# A helical minibinder against a VapC toxin

The starting design was an 80-residue minibinder that laid its first helix across a VapC family toxin, part of a type II toxin-antitoxin system from Variovorax sp. KK3.

Target sequence: MLDTDTLIYVYKRAGNCLARLGEHDDDDIAISSINLFELRFGIAKSTNRAQMEAYVNALRERYAILDFDEVASRHGAAIRAQLQSRGTPIGPYDILIAAVALAHDLTIVTRNTREFLRVPRLRVDNWHD

Starting binder: RRRSRDRAISFMSDILLEYGKQYAESGDPDQAEDILRFIEEQREFLPSAESLDAFDRFLNGEISREEYVAEADRIRARRQ

A model of the two together, with the target as the first chain:
Amino acid sequence: MLDTDTLIYVYKRAGNCLARLGEHDDDDIAISSINLFELRFGIAKSTNRAQMEAYVNALRERYAILDFDEVASRHGAAIRAQLQSRGTPIGPYDILIAAVALAHDLTIVTRNTREFLRVPRLRVDNWHD
Amino acid sequence: RRRSRDRAISFMSDILLEYGKQYAESGDPDQAEDILRFIEEQREFLPSAESLDAFDRFLNGEISREEYVAEADRIRARRQ
């Protein structure tokens, strides 16, 4: 599952992320609706709106879009409780993204490895570095 | 390796086809210039030759916007 920063790196062709994307079958790539929300917020602020919209449409047409659903809500609640009890919080959107990844038994691909590795049993990869 | 490159090229082609459909809708010449700049900025993974040809023929008036949209849809369908 591709985090928002990885999706931006693919867009900008940074850190070989486009080449790494090509190494995976389309069926092995997923994007959460939370990550699409973050991209669309960036579009609303961007001067390159048309190009970003074309990119988002290409992503939606090609890859699985995974929602924060009832199953993910159980994972998200458990993550928040575990991290709070350890005193190692992560961002509220990152909790939701991690919950979707755990609900589908997916690896998250991100440059923000330090925060996502705090989530128990979450597999994390970095295509940029 | 060939499959990995084909997937990257295919994805770049999907972006061009979506961007070209937006231009077909808008008719904005500034958007056509932005698409040409997008194509020129590609380095390792260019859009496919057929997707580039389709956009070039549309830009040159050789095909209509309706014909371009239909061709874009055919190109995408062959990859799925």
């Amino acid at each position: 599952m591709l985090d928002t920063d990885t999706l931006i790196y693919v867009y900008k062709r940074a850190g070989n992320c486009l080449a790494r994307l090509g190494e995976h079958d389309d069926d092995d790539i997923a994007i959460s609706s939370i990550n699409l929300f973050e991209l669309r917020f960036g579009i609303a602020k961007s001067t390159n709106r048309a190009q970003m919209e074309a990119y988002v449409n290409a992503l939606r047409e090609r890859y699985a879009i995974l929602d924060f659903d009832e199953v993910a809500s159980r994972h998200g609640a458990a993550i928040r409780a575990q991290l709070q009890s350890r005193g190692t919080p992560i961002g509220p959107y990152d909790i939701l993204i991690a919950a979707v990844a755990l609900a589908h038994d997916l690896t998250i691909v991100t440059r923000n490895t330090r925060e996502f590795l705090r989530v128990p049993r979450l597999r994390v990869d970095n295509w940029h570095d | 390796r060939r499959r990995s490159r084909d997937r990257a090229i295919s994805f770049m082609s999907d972006i061009l086809l979506e961007y070209g459909k937006q231009y077909a809708e808008s008719g904005d010449p500034d958007q056509a210039e932005d698409i040409l700049r997008f194509i020129e900025e590609q380095r390792e993974f260019l859009p496919s030759a057929e997707s580039l040809d389709a956009f070039d023929r549309f830009l040159n008036g050789e095909i209509s916007r309706e014909e371009y949209v239909a061709e874009a849809d055919r190109i995408r369908a062959r990859r799925q």

No binder described here was made or assayed, so every structure and binding effect is a prediction.

Near one end of that helix, the binder's Arg7 formed a salt bridge with target Asp25. In the middle, its Phe11 nestled among target Leu21, Tyr55, Ala58, Leu59, Arg62 and Tyr63. Farther along, its Tyr19 rested on target Ala50, Gln51 and Ala54. Each variant carried several substitutions and was compared with the parent sequence, the best design up to that point.

## The central pocket and its surroundings

The first variant, A8I with Q42L and F45W, was strongly disfavored by the calculation. The binder's Ala8 and Phe45 had both touched target Leu18, and its Gln42 had hydrogen-bonded to target Arg13. Leucine cannot make that bond, and two larger side chains may have crowded Leu18, but no reliable bound structure emerged to show this.

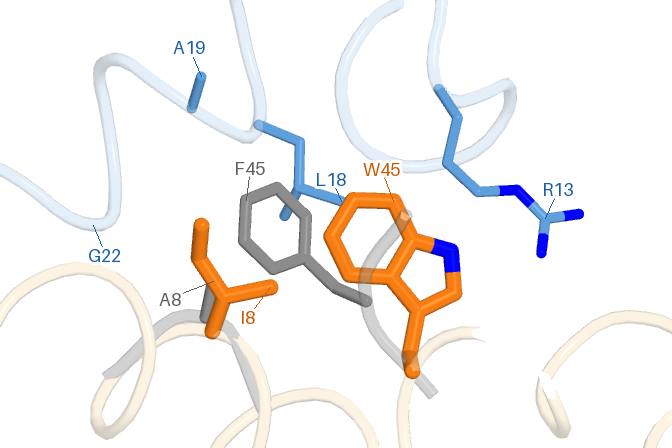
A8I and F45W near target Arg13, Leu18 and Ala19, with old side chains gray, new ones orange and target residues blue. Only one of the repeated predictions is pictured each time, with dashes for its possible hydrogen bonds; the discussion ignores those that don't recur across predictions.

With A8S, F11T and F38Y, the modelled interface deteriorated sharply, leaving the binder's placement uncertain. Threonine is much smaller and more polar than phenylalanine and probably left the central pocket underfilled. Serine also put a hydroxyl where alanine had met target Leu18, while binder Phe38 had only grazed the target.

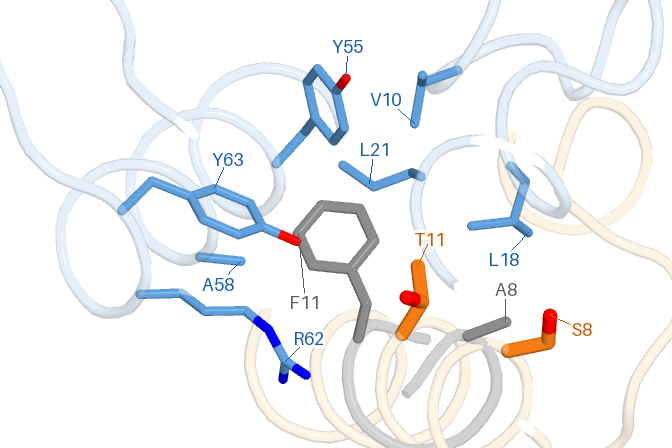
F11T and A8S with target Leu18, Leu21, Tyr55 and Arg62.

S4A, S10A, Y19F and Q42N were together predicted to be very harmful, and the model settled on no clear arrangement. Three hydroxyls disappeared, including the one linking binder Ser10 to target Arg62. The shorter asparagine may also have fallen short of target Arg13.

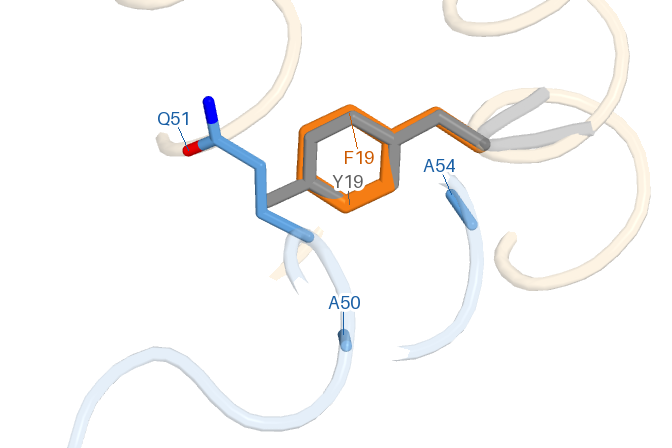
Y19F beside target Ala50, Gln51 and Ala54.

The combination of F11L, R43W and F45A was computed to be highly unfavorable, with no dependable binding geometry. Leucine kept the binder's pocket residue hydrophobic but lacked the broad ring, and alanine probably gave up Phe45's contact with target Leu18 and Ala19. Binder Arg43 had made no consistent contact.

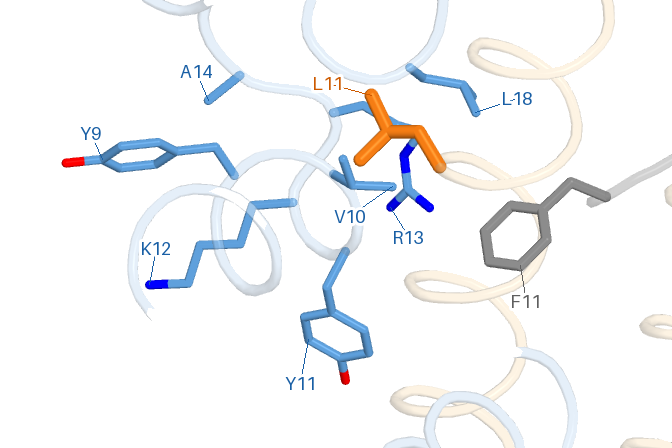
F11L with target residues including Val10, Tyr11, Arg13 and Leu18.

R7K, F11M and Q22D were predicted to diminish binding greatly, and the complex could not be modelled with confidence. Lysine kept the charge facing target Asp25 but offers fewer hydrogen-bonding options than arginine, which had also engaged the target backbone at Gly22 and His24. Flexible methionine may have been a poor substitute for the ring, and aspartate may have lost glutamine's bond to the backbone of target Ala50.

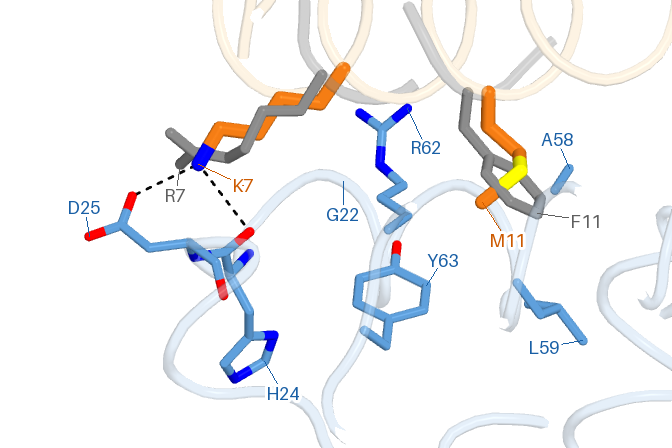
F11M and R7K with target Gly22, His24, Asp25, Leu59 and Arg62.

## The edges near target Arg62 and Ala50

The pair S10A and S51A was disfavored by the calculation. Binder position 51 made no lasting contact in either form, whereas Ala10 only brushed target Arg62, to which serine had hydrogen-bonded. Binder Arg7 lost its backbone bond to the same arginine. New bonds from binder Ser4 and Arg7 to the backbone of target Glu23 apparently did not compensate, and the starting design remained the parent.

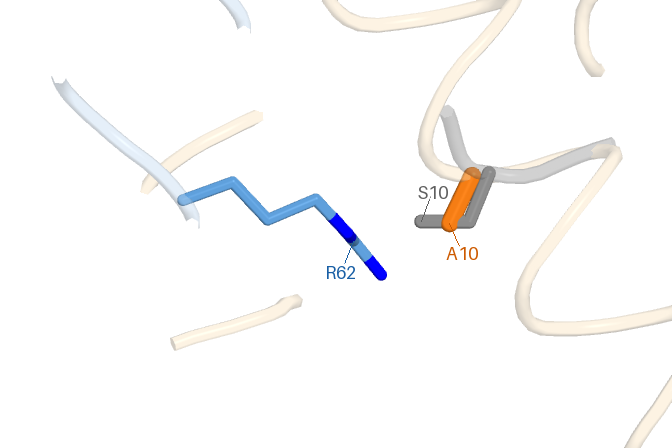
S10A beside target Arg62.

With Q22I, E41D and Q80R, the modelled interface improved. Binder Gln22 had offered a hydrogen bond to the backbone of target Ala50, and isoleucine instead lay against target Ala50, Glu53 and Ala54. Alanines on a helix present a flat, nonpolar surface that suits a branched hydrocarbon. This exchange was the likeliest explanation, since the other two positions had no steady contact here, although it was not tried alone. All three substitutions entered the parent sequence.

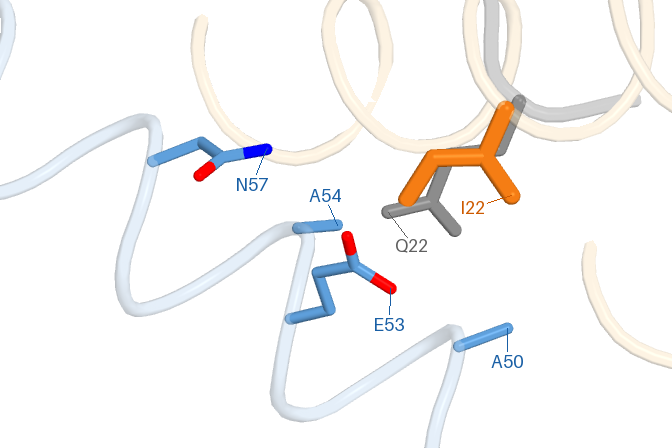
Q22I with target Ala50, Glu53, Ala54 and Asn57.

## Between target Leu18, Asp25 and Arg62

The calculation weighed heavily against R7Q, A8G, I15V and R79Y, and gave no trustworthy complex. Neutral glutamine could not keep the salt bridge to target Asp25, while glycine and valine trimmed the side chains touching target Leu18 and Tyr55. Tyrosine removed a positive charge near target Arg62, but any relief was apparently outweighed.

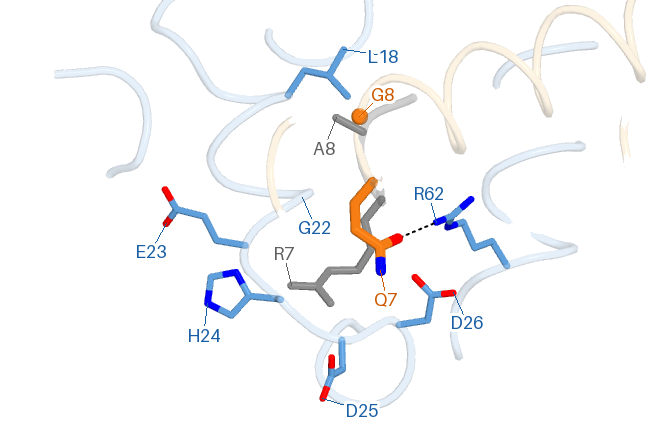
R7Q and A8G with target Leu18, Gly22, His24 and Asp25.

R3D, S10D, M12F and F45M were also computed to be very unfavorable, with the binder's position unresolved. Binder Met12 and Phe45 had both leaned on target Leu18, so exchanging their side chain types may have spoiled that fit. Aspartate at binder position 10 might have paired with target Arg62, yet the set showed no benefit. Binder Arg3 had scarcely reached the target.

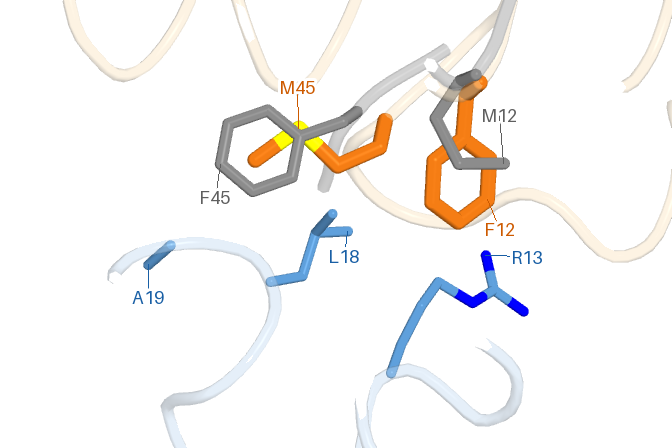
M12F and F45M near target Arg13, Leu18 and Ala19.

A8L, D14T, R76I and R79L were predicted to boost binding. Binder Leu8 kept alanine's contact with target Leu18 and extended to Gly22, whose lack of a side chain leaves room. Binder Thr14 traded a salt bridge with target Arg62 for close contact with that residue and Ala58. In the binder's fourth helix, Ile76 settled against target Glu61, and Leu79 removed the like charge beside target Arg62.

Better nonpolar contact and less repulsion plausibly outweighed the missing salt bridge and smaller losses, such as binder Phe11's contact with target Tyr63. All four were carried forward, though their separate contributions remained unknown.

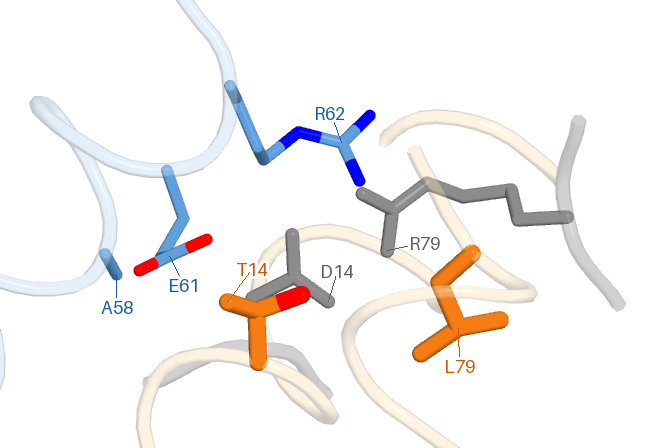
D14T and R79L with target Ala58, Glu61 and Arg62.

For R7L, F11N and F38Y, the prediction was a steep loss of binding, without a well-defined complex. Leucine removed the charge that had paired with target Asp25, and asparagine put a small polar group into a largely hydrophobic pocket. Either could have mattered more than the change at binder Phe38, which only skimmed target Gln51.

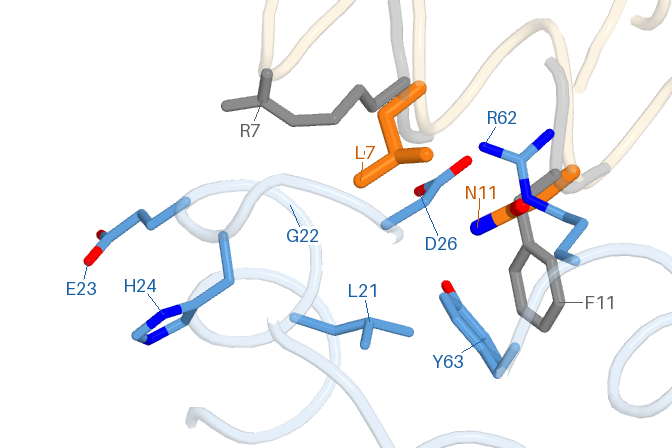
F11N and R7L with target Leu21, Gly22, His24 and Arg62.

## The target's Ala50 helix and the binder's loop

L8W, I15P, Y19T and Q42E were predicted to be severely harmful, and no convincing docking remained. Proline probably disturbed the binder's main helix where Ile15 had met target Ala58, and tryptophan may have been too bulky beside target Leu18. Threonine lacked the reach of binder Tyr19, which in this parent also hydrogen-bonded to target Asn48. Glutamate might have suited target Arg13, but that could not be judged here.

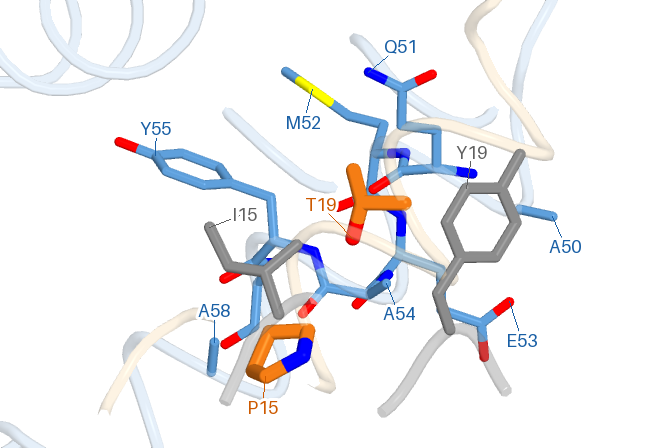
Y19T and I15P with target Ala50, Gln51, Ala54, Tyr55 and Ala58.

The modelled interface deteriorated badly with E18V, Y19R and Q31K, and the bound arrangement became unclear. Valine removed a negative charge near target Glu61, but was shorter than the glutamate that had touched target Ala54 and Asn57. Binder Tyr19 and Gln31 had both contacted target Ala50, a nonpolar spot that probably offered little to two positive charges.

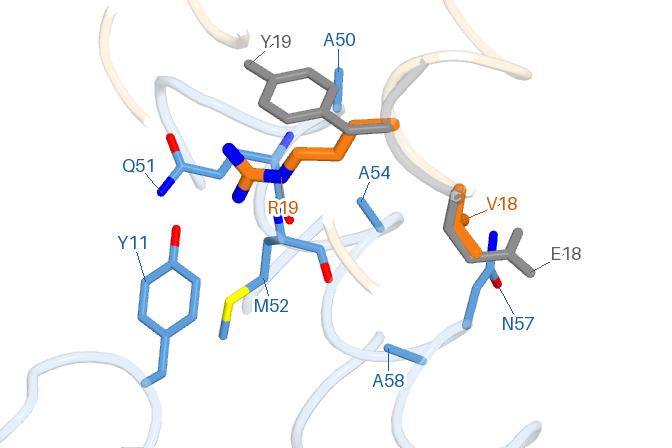
Y19R and E18V with target Ala50, Gln51, Ala54 and Asn57.

E18L, Y19D, I76L and R80H were strongly disfavored as well, again with no secure placement. Aspartate put a short, charged group where the ring had covered the target's alanines. Histidine probably gave up the salt bridge that binder Arg80 had by then formed with target Glu61. The effects of the two leucines, both near that glutamate, could not be separated out.

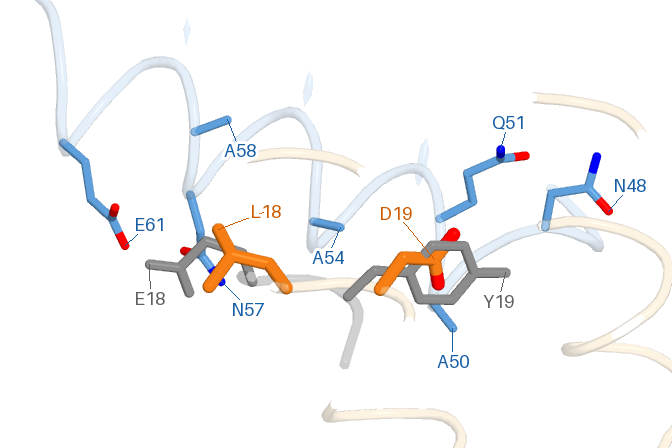
E18L and Y19D with target Asn48, Ala50, Ala54 and Glu61.

R1S with F45I was computed to be favorable. Binder position 1 had no stable contact before or after, and Ile45 let go of the contact phenylalanine had made with target Leu18. The contacts therefore did not explain the gain. This variant became the parent sequence.

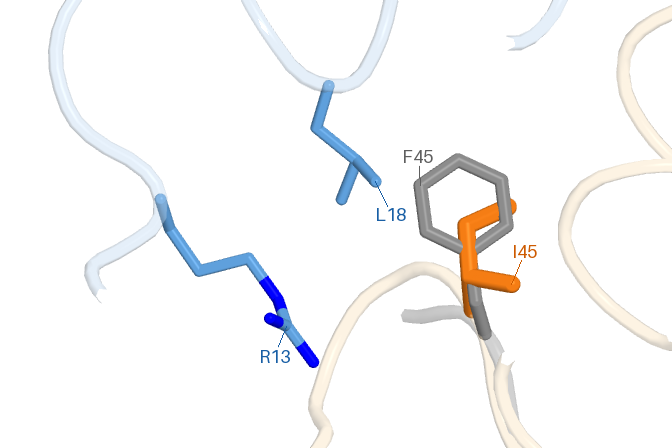
F45I near target Arg13 and Leu18.

Y19F with I45L was predicted to diminish binding substantially. Binder Phe19 still touched target Gln51 and Ala54 but lost Ala50, while Leu45 reached target Arg13. Binder Phe11 gained target Leu18 and lost Ala58, and Thr14 parted from target Arg62 as Ser10 bonded to it. Removing the tyrosine hydroxyl may have shifted the helix, although the loop substitution could equally have contributed.

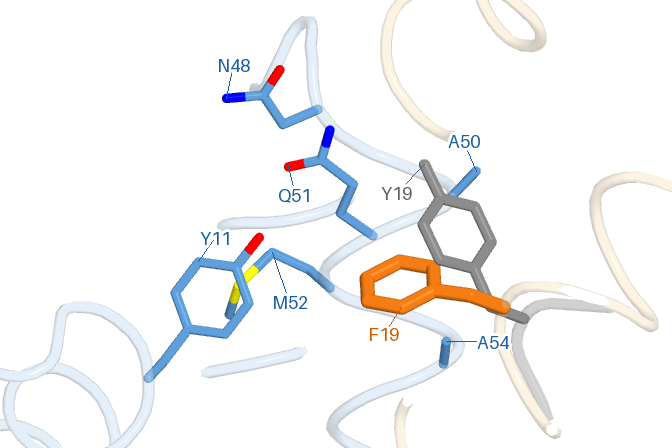
Y19F with target Asn48, Ala50, Gln51 and Ala54.

## What this surface wants

The best design overall carried R1S, A8L, D14T, Q22I, E41D, F45I, R76I, R79L and Q80R. The calculation favored it far above the start and placed it confidently on the target.

Final binder: SRRSRDRLISFMSTILLEYGKIYAESGDPDQAEDILRFIEDQREILPSAESLDAFDRFLNGEISREEYVAEADRIIARLR

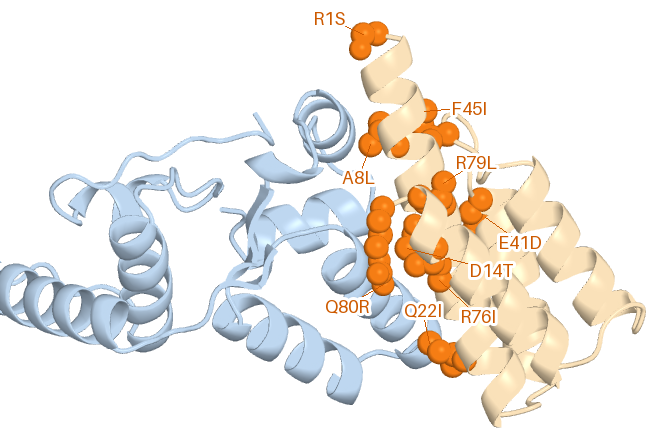
The final complex, with the target pale blue, the binder pale orange and side chains that differ from the start as orange spheres.

The predictions favor keeping three anchors on the binder's first helix: arginine at 7 for target Asp25 and the neighboring backbone, phenylalanine at 11 for the pocket around target Leu21, Tyr55 and Leu59, and tyrosine at 19 over target Ala50, Gln51 and Ala54. Every variant that replaced one of these fared far worse in the calculation, though always with other substitutions present.

Around those anchors, the predictions favor medium-sized nonpolar side chains, with binder Leu8 and Met12 facing target Leu18, Ile15 facing Tyr55 and Ala58, and Ile22 covering Ala50 and Ala54. Near target Arg62, they favor the binder's uncharged Ser10, Thr14 and Leu79. Binder Ile76 and Arg80 suited target Glu61, and binder Gln42 supplied a hydrogen bond to target Arg13.

The same predictions argue against small or polar residues in the central pocket, a charge at binder position 19, proline in the main helix, and probably a positive charge beside target Arg62.